Engineer: A glutamate sits midway along the helix this nanobody faces. The target is a DUF4224 domain-containing protein from the Brucella/Ochrobactrum group.

Target: MNSAPQPALIDPRELTPTERKLLREVATYKFYRRRNGWAIPGQGSKVSLRSVDNLSRKHLISDRSECLRLTGVGQMVLAVMQERERAKTERKAAQ

Starting nanobody: QVQLVESGGGLVRTGGSLRLSCAASGSISGLLVFKWYRQAPGLQREWIATILLKDYIFYASSVEGRFTGSRENEETVYLYLNNLEPEDTAVYYCEVRGLFSTPSYWGQGTQVTVSS

The predicted pose of the binder on its target:
Amino acid sequence: MNSAPQPALIDPRELTPTERKLLREVATYKFYRRRNGWAIPGQGSKVSLRSVDNLSRKHLISDRSECLRLTGVGQMVLAVMQERERAKTERKAAQ
Amino acid sequence: QVQLVESGGGLVRTGGSLRLSCAASGSISGLLVFKWYRQAPGLQREWIATILLKDYIFYASSVEGRFTGSRENEETVYLYLNNLEPEDTAVYYCEVRGLFSTPSYWGQGTQVTVSS
């Protein structure tokens, strides 16, 4: 059997700031499908449709249901983002 | 419930090396995130390393280059302490958290003592 290399996890720094923000928000809030986009309950559309499409193409989120959802790979990319930020904070606290 | 066991501490001379291990057991779903801390007498607990994934391990400036983390499997990580100095003397603690969980769990710690 040909041993395919395991795909390296996309580094979050390869995403745009808007895409990283959306990834965090999808983990935190439910974005419901609206007529012309996606929105958090009680708010108007605040989501870049281009960013939703880009993250979906990268398989980091799924837009196939009523709500946007992180994929398993999306959850791992978000974890790298979060732990990198935690490490920065911890280094500052140590000074 | 999650239980942690740290081990591998001991007494070593300056320049020596130790391997600490942290093994988690119990029910926690998803990816586990491990962190190493240390606390010397009279000082605040200091973060040293976060072990998330094989290619994503983060270190405090004070130990980068000398300490190396690795992930053995989903429940076990190591911290290799190299070129130890007396200032590295501390109780070393492991913390584990599920990726999608806020509560974390701590071990009792393992003593590392570095003599001159």
């Amino acid at each position: 059997m040909n041993s395919a290399p395991q795909p390296a996890l996309i580094d979050p720094r390869e995403l745009t700031p808007t895409e990283r923000k959306l990834l965090r928000e999808v983990a935190t809030y439910k974005f419901y499908r609206r007529r012309n986009g996606w929105a958090i309950p009680g708010q108007g559309s605040k989501v870049s449709l281009r960013s939703v499409d880009n993250l979906s193409r990268k398989h980091l989120i799924s837009d196939r249901s009523e709500c946007l959802r992180l994929t398993g790979v999306g959850q791992m990319v978000l974890a790298v983002m979060q732990e990198r930020e935690r490490a920065k904070t911890e280094r500052k606290a140590a000074q | 419930q999650v239980q942690l066991v740290e081990s591998g501490g001991g007494l070593v001379r300056t320049g020596g090396s130790l391997r600490l291990s942290c093994a988690a057991s119990g029910s926690i779903s998803g990816l586990l995130v491990f962190k190493w801390y240390r606390q010397a007498p009279g000082l605040q607990r200091e973060w040293i390393a976060t072990i998330l994934l094989k290619d994503y391990i983060f270190y405090a400036s004070s130990v980068e280059g000398r300490f190396t983390g690795s992930r053995e499997n989903e429940e076990t990580v190591y911290l290799y302490l190299n070129n130890l100095e007396p200032e590295d003397t501390a109780v070393y603690y492991c913390e584990v958290r599920g990726l999608f969980s806020t509560p974390s769990y701590w071990g009792q710690g393992t003593q590392v003592t570095v003599s001159s």

Numbering sequentially along each chain, that is Glu83. What surrounds it?

Analyst: The binder's Lys35 and Arg97 form salt bridges with it, while Thr50, Leu52 and Phe58 pack against it. All structures and binding effects here are computed, not measured.

Engineer: Each variant builds on the current lead, initially the starting nanobody. Does Y56L send binding up, down or neither?

Analyst: Sharply down, in the prediction. Tyr56 in CDR2 rests on target Leu9 and Val80. Leucine may lack the ring's reach, but the variant has no reliable placement to inspect.

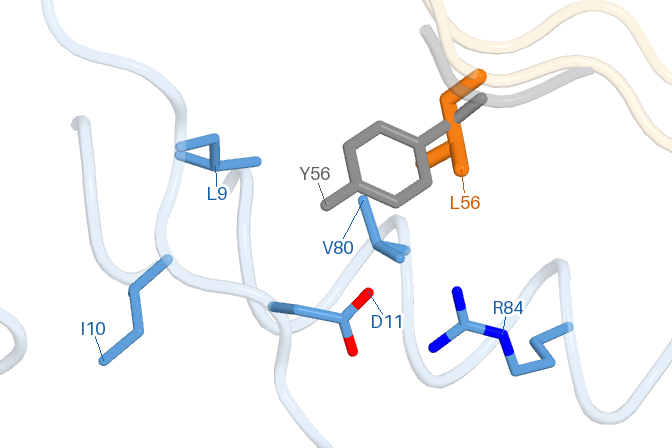
Y56L overlaid on the earlier pose, with the old side chain gray, the new one orange, and target residues including Leu9 and Val80 blue. Throughout, dashed lines are the polar contacts of just the one model drawn; the text goes by what most predictions agree on, which may be fewer bonds.

Engineer: Would V33H improve, impair or maintain binding?

Analyst: It is expected to impair it greatly. Val33 in CDR1 only grazes target Glu83, and the larger, polar histidine may not fit there.

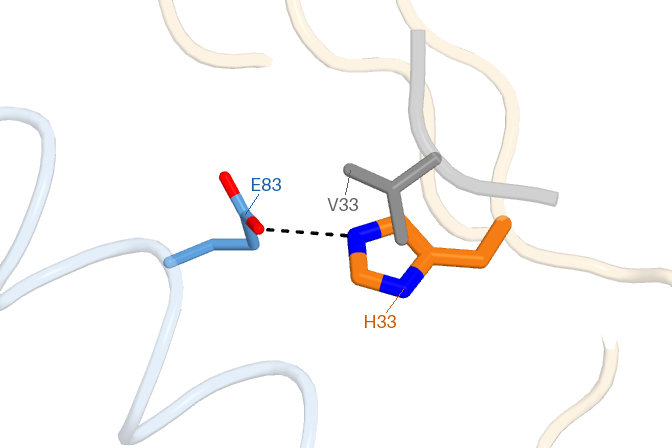
V33H beside target Glu83.

Engineer: Which binds more strongly, K35F or the current lead?

Analyst: The lead is predicted stronger. Phenylalanine removes a CDR1 charge near the target's like-charged Arg86, but also the salt bridge to Glu83, apparently a poor trade.

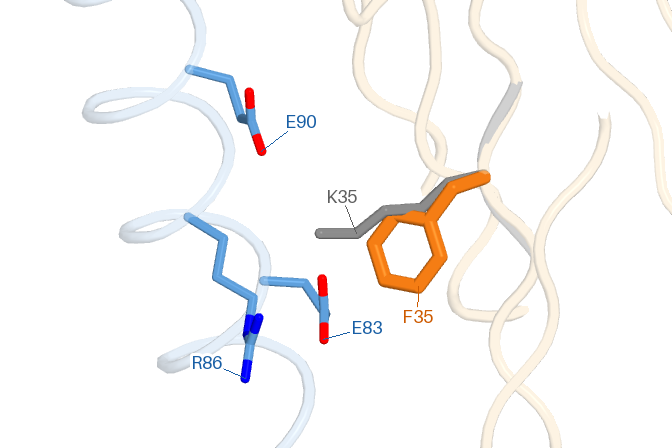
K35F on the earlier pose, with target Glu83, Arg86 and Glu90.

Engineer: Does F58Y+R97S make the binder stickier?

Analyst: No, far less sticky, as modelled. The ring lying on target Glu83, Arg84 and Ala87 gains a hydroxyl, and CDR3 loses the charge paired with Glu83. Either could be responsible.

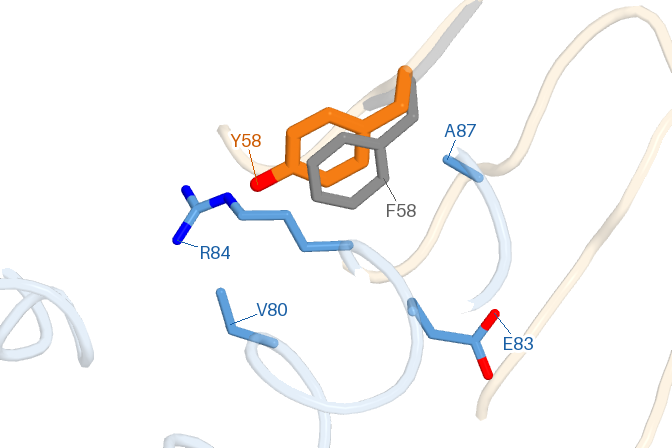
F58Y on the earlier pose, with target Glu83, Arg84 and Ala87.

Engineer: Up, down or flat for L52Q+R97L?

Analyst: Predicted binding is far down. Polar glutamine replaces a leucine against target Ala79, Val80 and Glu83, while leucine cannot keep Arg97's salt bridge. Their effects cannot be separated.

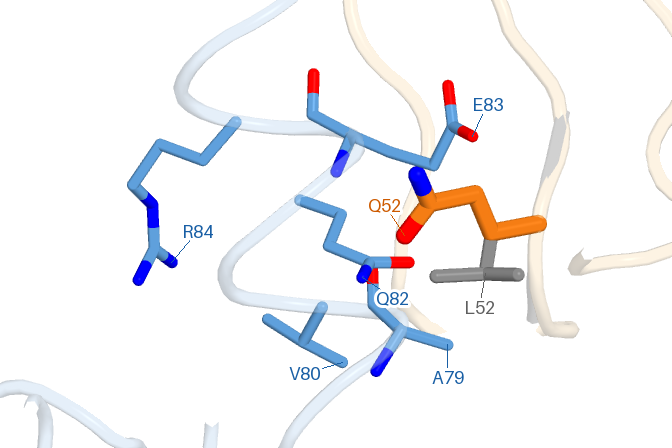
L52Q on the earlier pose, with target Ala79, Val80 and Glu83.

Engineer: What is your estimate for Y56T+Y59W?

Analyst: A large predicted impairment. Threonine probably covers target Leu9 and Val80 less well than tyrosine. Binder Tyr59 hydrogen-bonds to target Arg91 through its backbone, so tryptophan's share is unclear.

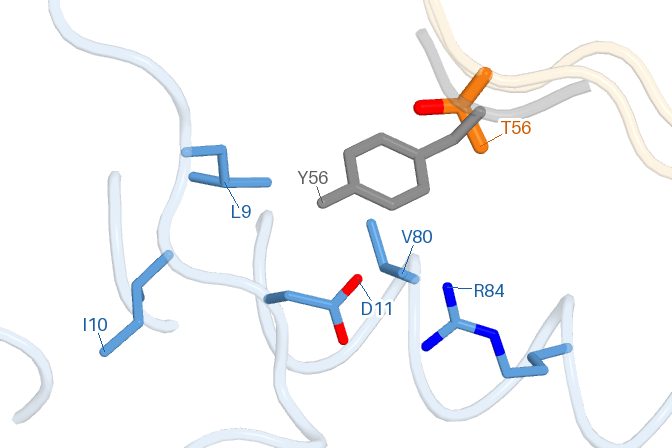
Y56T on the earlier pose, with target Leu9, Asp11 and Val80.

Engineer: How does Y59D alone rank against the lead?

Analyst: The lead is computed to bind much more strongly. Aspartate could make the same backbone bond, so that contact does not explain the loss.

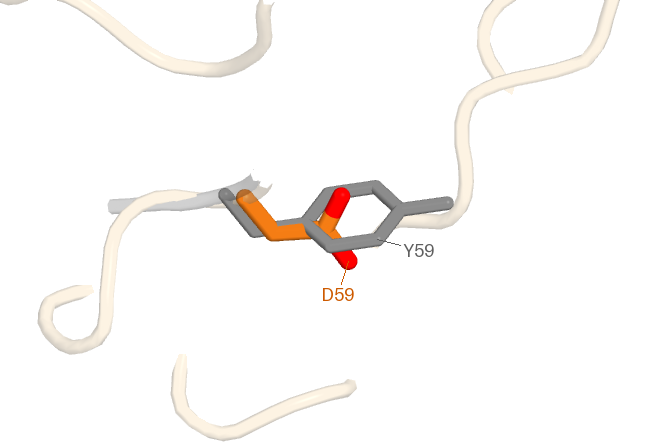
Y59D on the earlier pose, with no target residue near enough to draw.

Engineer: Is T50P stickier?

Analyst: No, it is predicted to be much less sticky. Binder Thr50 lies against target Glu83. Proline removes its hydroxyl and backbone NH, and may distort the start of CDR2.

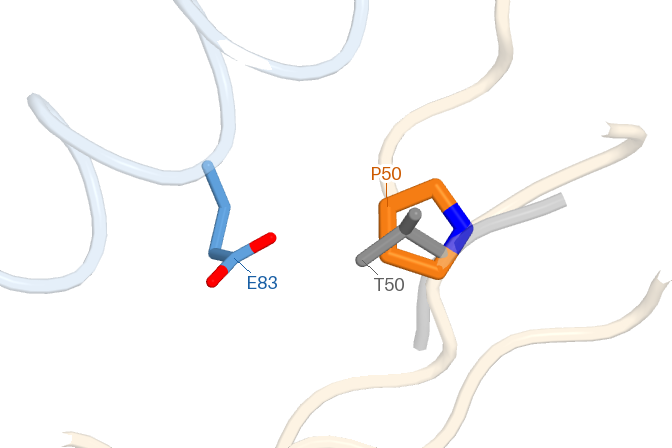
T50P on the earlier pose, with target Glu83.

Engineer: Which way does L52Y move binding?

Analyst: Steeply down, as computed. Leucine's place against target Ala79, Val80 and Glu83 may be too tight for tyrosine.

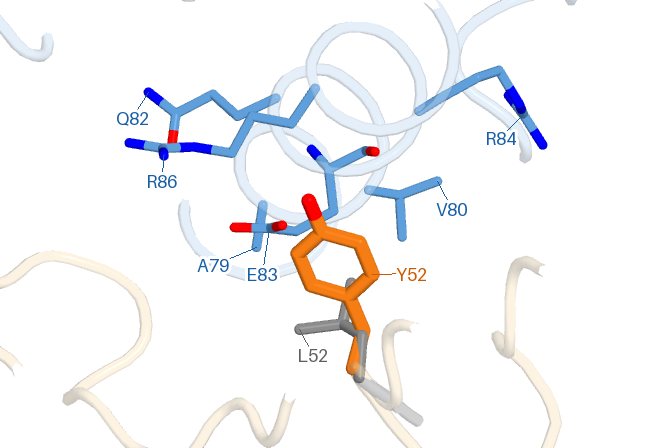
L52Y on the earlier pose, with target Ala79, Val80 and Glu83.

Engineer: Should L53F+K54Q help, hurt or change nothing?

Analyst: It is predicted to help, and becomes the current lead. Binder Leu53 only brushes target Leu9 and Val80, whereas phenylalanine settles onto both and onto Met76. Binder Lys54 has no lasting contact, and glutamine just skims Leu9. Better coverage of this hydrophobic patch is plausibly the reason, though neither substitution is tested alone.

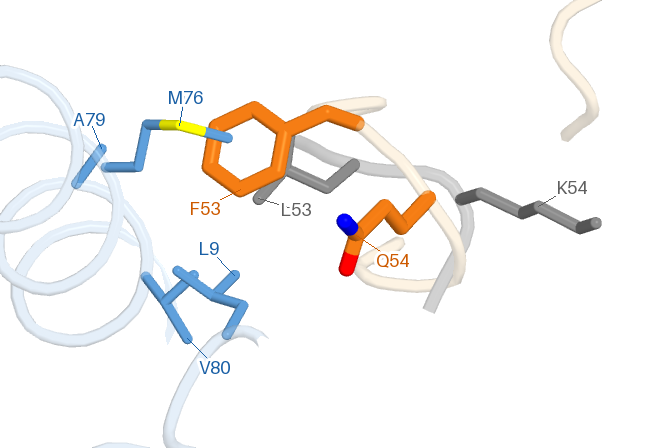
L53F+K54Q with target Leu9, Met76, Ala79 and Val80.

Engineer: Rank T50Y+L52R against that new lead.

Analyst: The lead is far stronger in the prediction. There, Thr50 hydrogen-bonds to target Glu83, and Leu52 touches Val80 and Glu83. Arginine might seem to suit the glutamate, but two larger side chains probably crowd it.

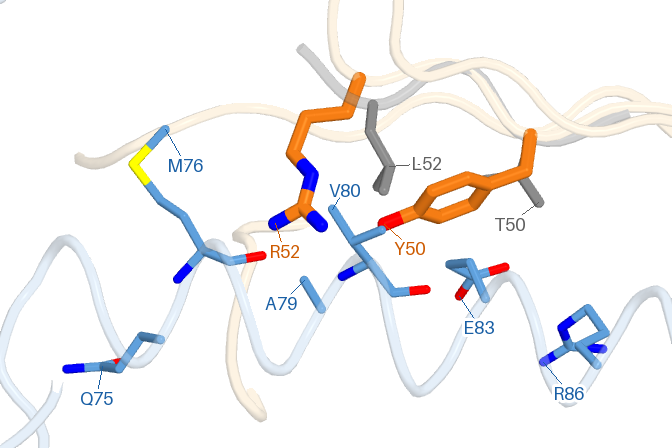
T50Y+L52R on the earlier pose, with target Ala79, Val80 and Glu83.

Engineer: Does L52Y make this lead stickier?

Analyst: No, again far less sticky as modelled, with no dependable binding arrangement. Changing its CDR2 neighbours apparently makes no room for the ring.

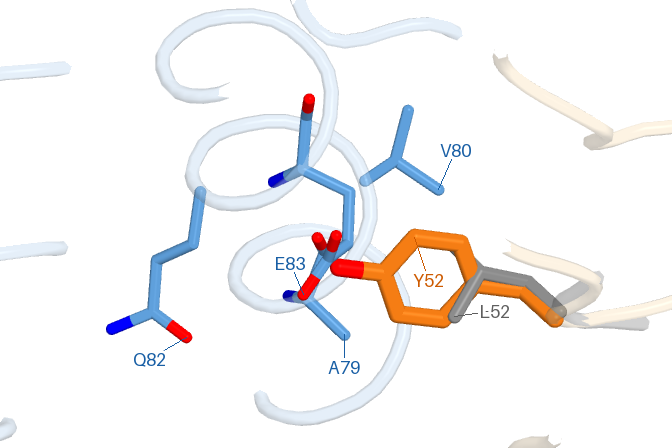
L52Y on the earlier pose, with target Val80, Gln82 and Glu83.

Engineer: F58W: up, down or flat?

Analyst: Up, by prediction, so it is carried forward. Tryptophan meets the same target Glu83, Arg84 and Ala87, perhaps covering them more fully. Binder Val33 now packs against Glu83, while framework Trp47 touches target Arg91 and Ser61 hydrogen-bonds to it. Binder Lys35 and Thr50 lose their polar bonds to Glu83, but Lys35 also escapes target Arg86's like charge.

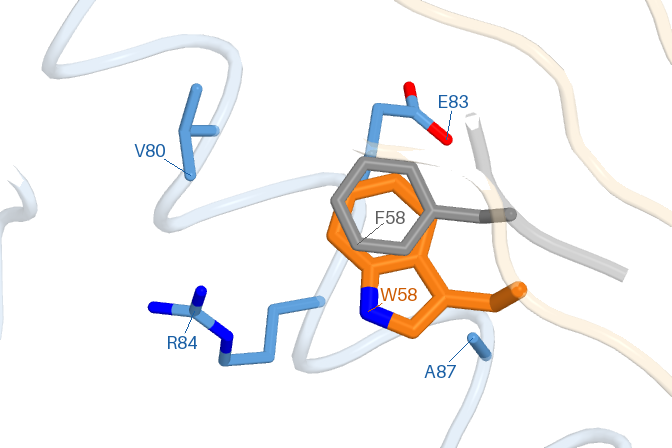
F58W with target Val80, Glu83, Arg84 and Ala87.

Engineer: What do you expect from L99V?

Analyst: Improved predicted binding, making it the current lead. The smaller CDR3 residue keeps its contact with target Ala79 and adds a backbone hydrogen bond to Gln82, perhaps by letting the loop sit closer. Binder Leu31 also reaches target Gln75, and Lys35 forms a salt bridge with target Glu90.

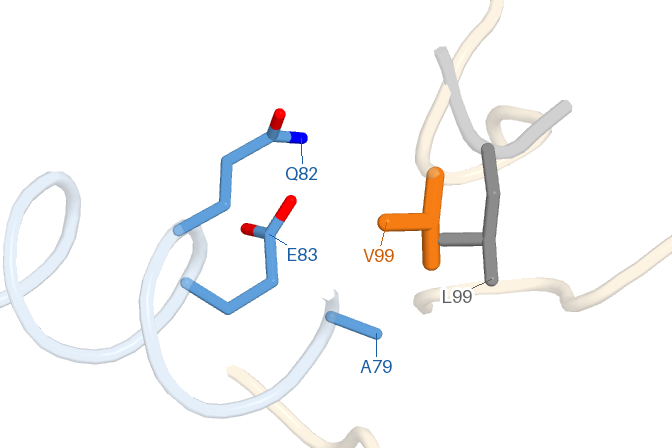
L99V with target Ala79, Gln82 and Glu83.

Engineer: Which is stronger, F100N or the lead?

Analyst: The lead, as computed. Phe100 in CDR3 covers target Gln75, Leu78 and Ala79, while small, polar asparagine holds no stable contact. The binder's Leu31 contact with Gln75 and Val99 bond to Gln82 vanish too, suggesting that the ring steadies this end of the interface.

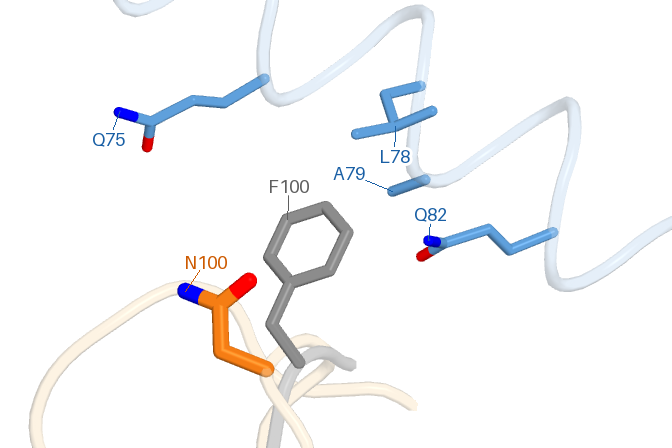
F100N with target Gln75, Leu78, Ala79 and Gln82.

Engineer: Is W58Y+R97P any stickier?

Analyst: No, predicted binding falls greatly. Tyrosine offers the target helix less surface, while proline removes the salt bridge to Glu83 and may bend CDR3. The blame cannot be divided.

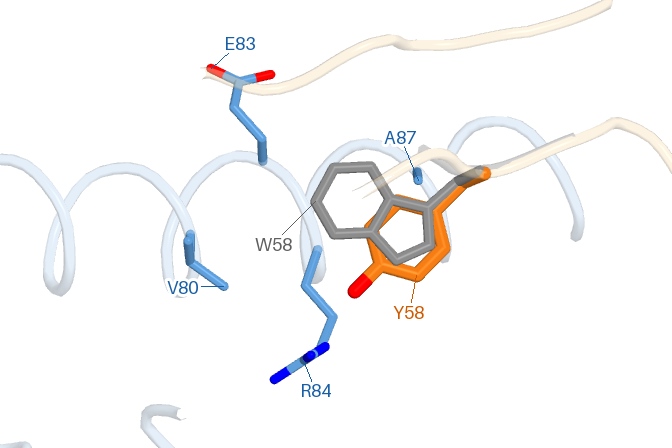
W58Y on the earlier pose, with target Glu83, Arg84 and Ala87.

Engineer: Which design is best overall?

Analyst: The one carrying L53F+K54Q+F58W+L99V, predicted to bind far better than the start, with a confidently modelled interface.

Final nanobody: QVQLVESGGGLVRTGGSLRLSCAASGSISGLLVFKWYRQAPGLQREWIATILFQDYIWYASSVEGRFTGSRENEETVYLYLNNLEPEDTAVYYCEVRGVFSTPSYWGQGTQVTVSS

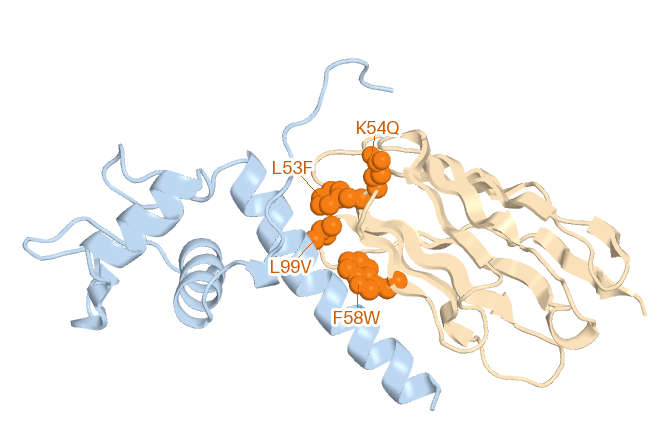
The final complex, with the target pale blue, the binder pale orange and the substituted side chains as orange spheres.

Engineer: So what does this target want from a binder?

Analyst: The predictions favor hydrophobic coverage of its helix and the adjoining loop. That means binder aromatics at 53 and 56 over Leu9 and Val80, tryptophan at 58 over Glu83, Arg84 and Ala87, and phenylalanine at 100 over Gln75, Leu78 and Ala79. Between them, they favor compact aliphatic side chains, Leu52 and Val99. Binder Arg97, Lys35 and Glu64 supply opposite charges for target Glu83, Glu90 and Arg91, although Arg97 is never changed alone and Glu64 is untested.

They argue against extra bulk at binder positions 33 and 52, proline at 50, aspartate at 59, phenylalanine in place of Lys35, and giving up the rings at 56 or 100.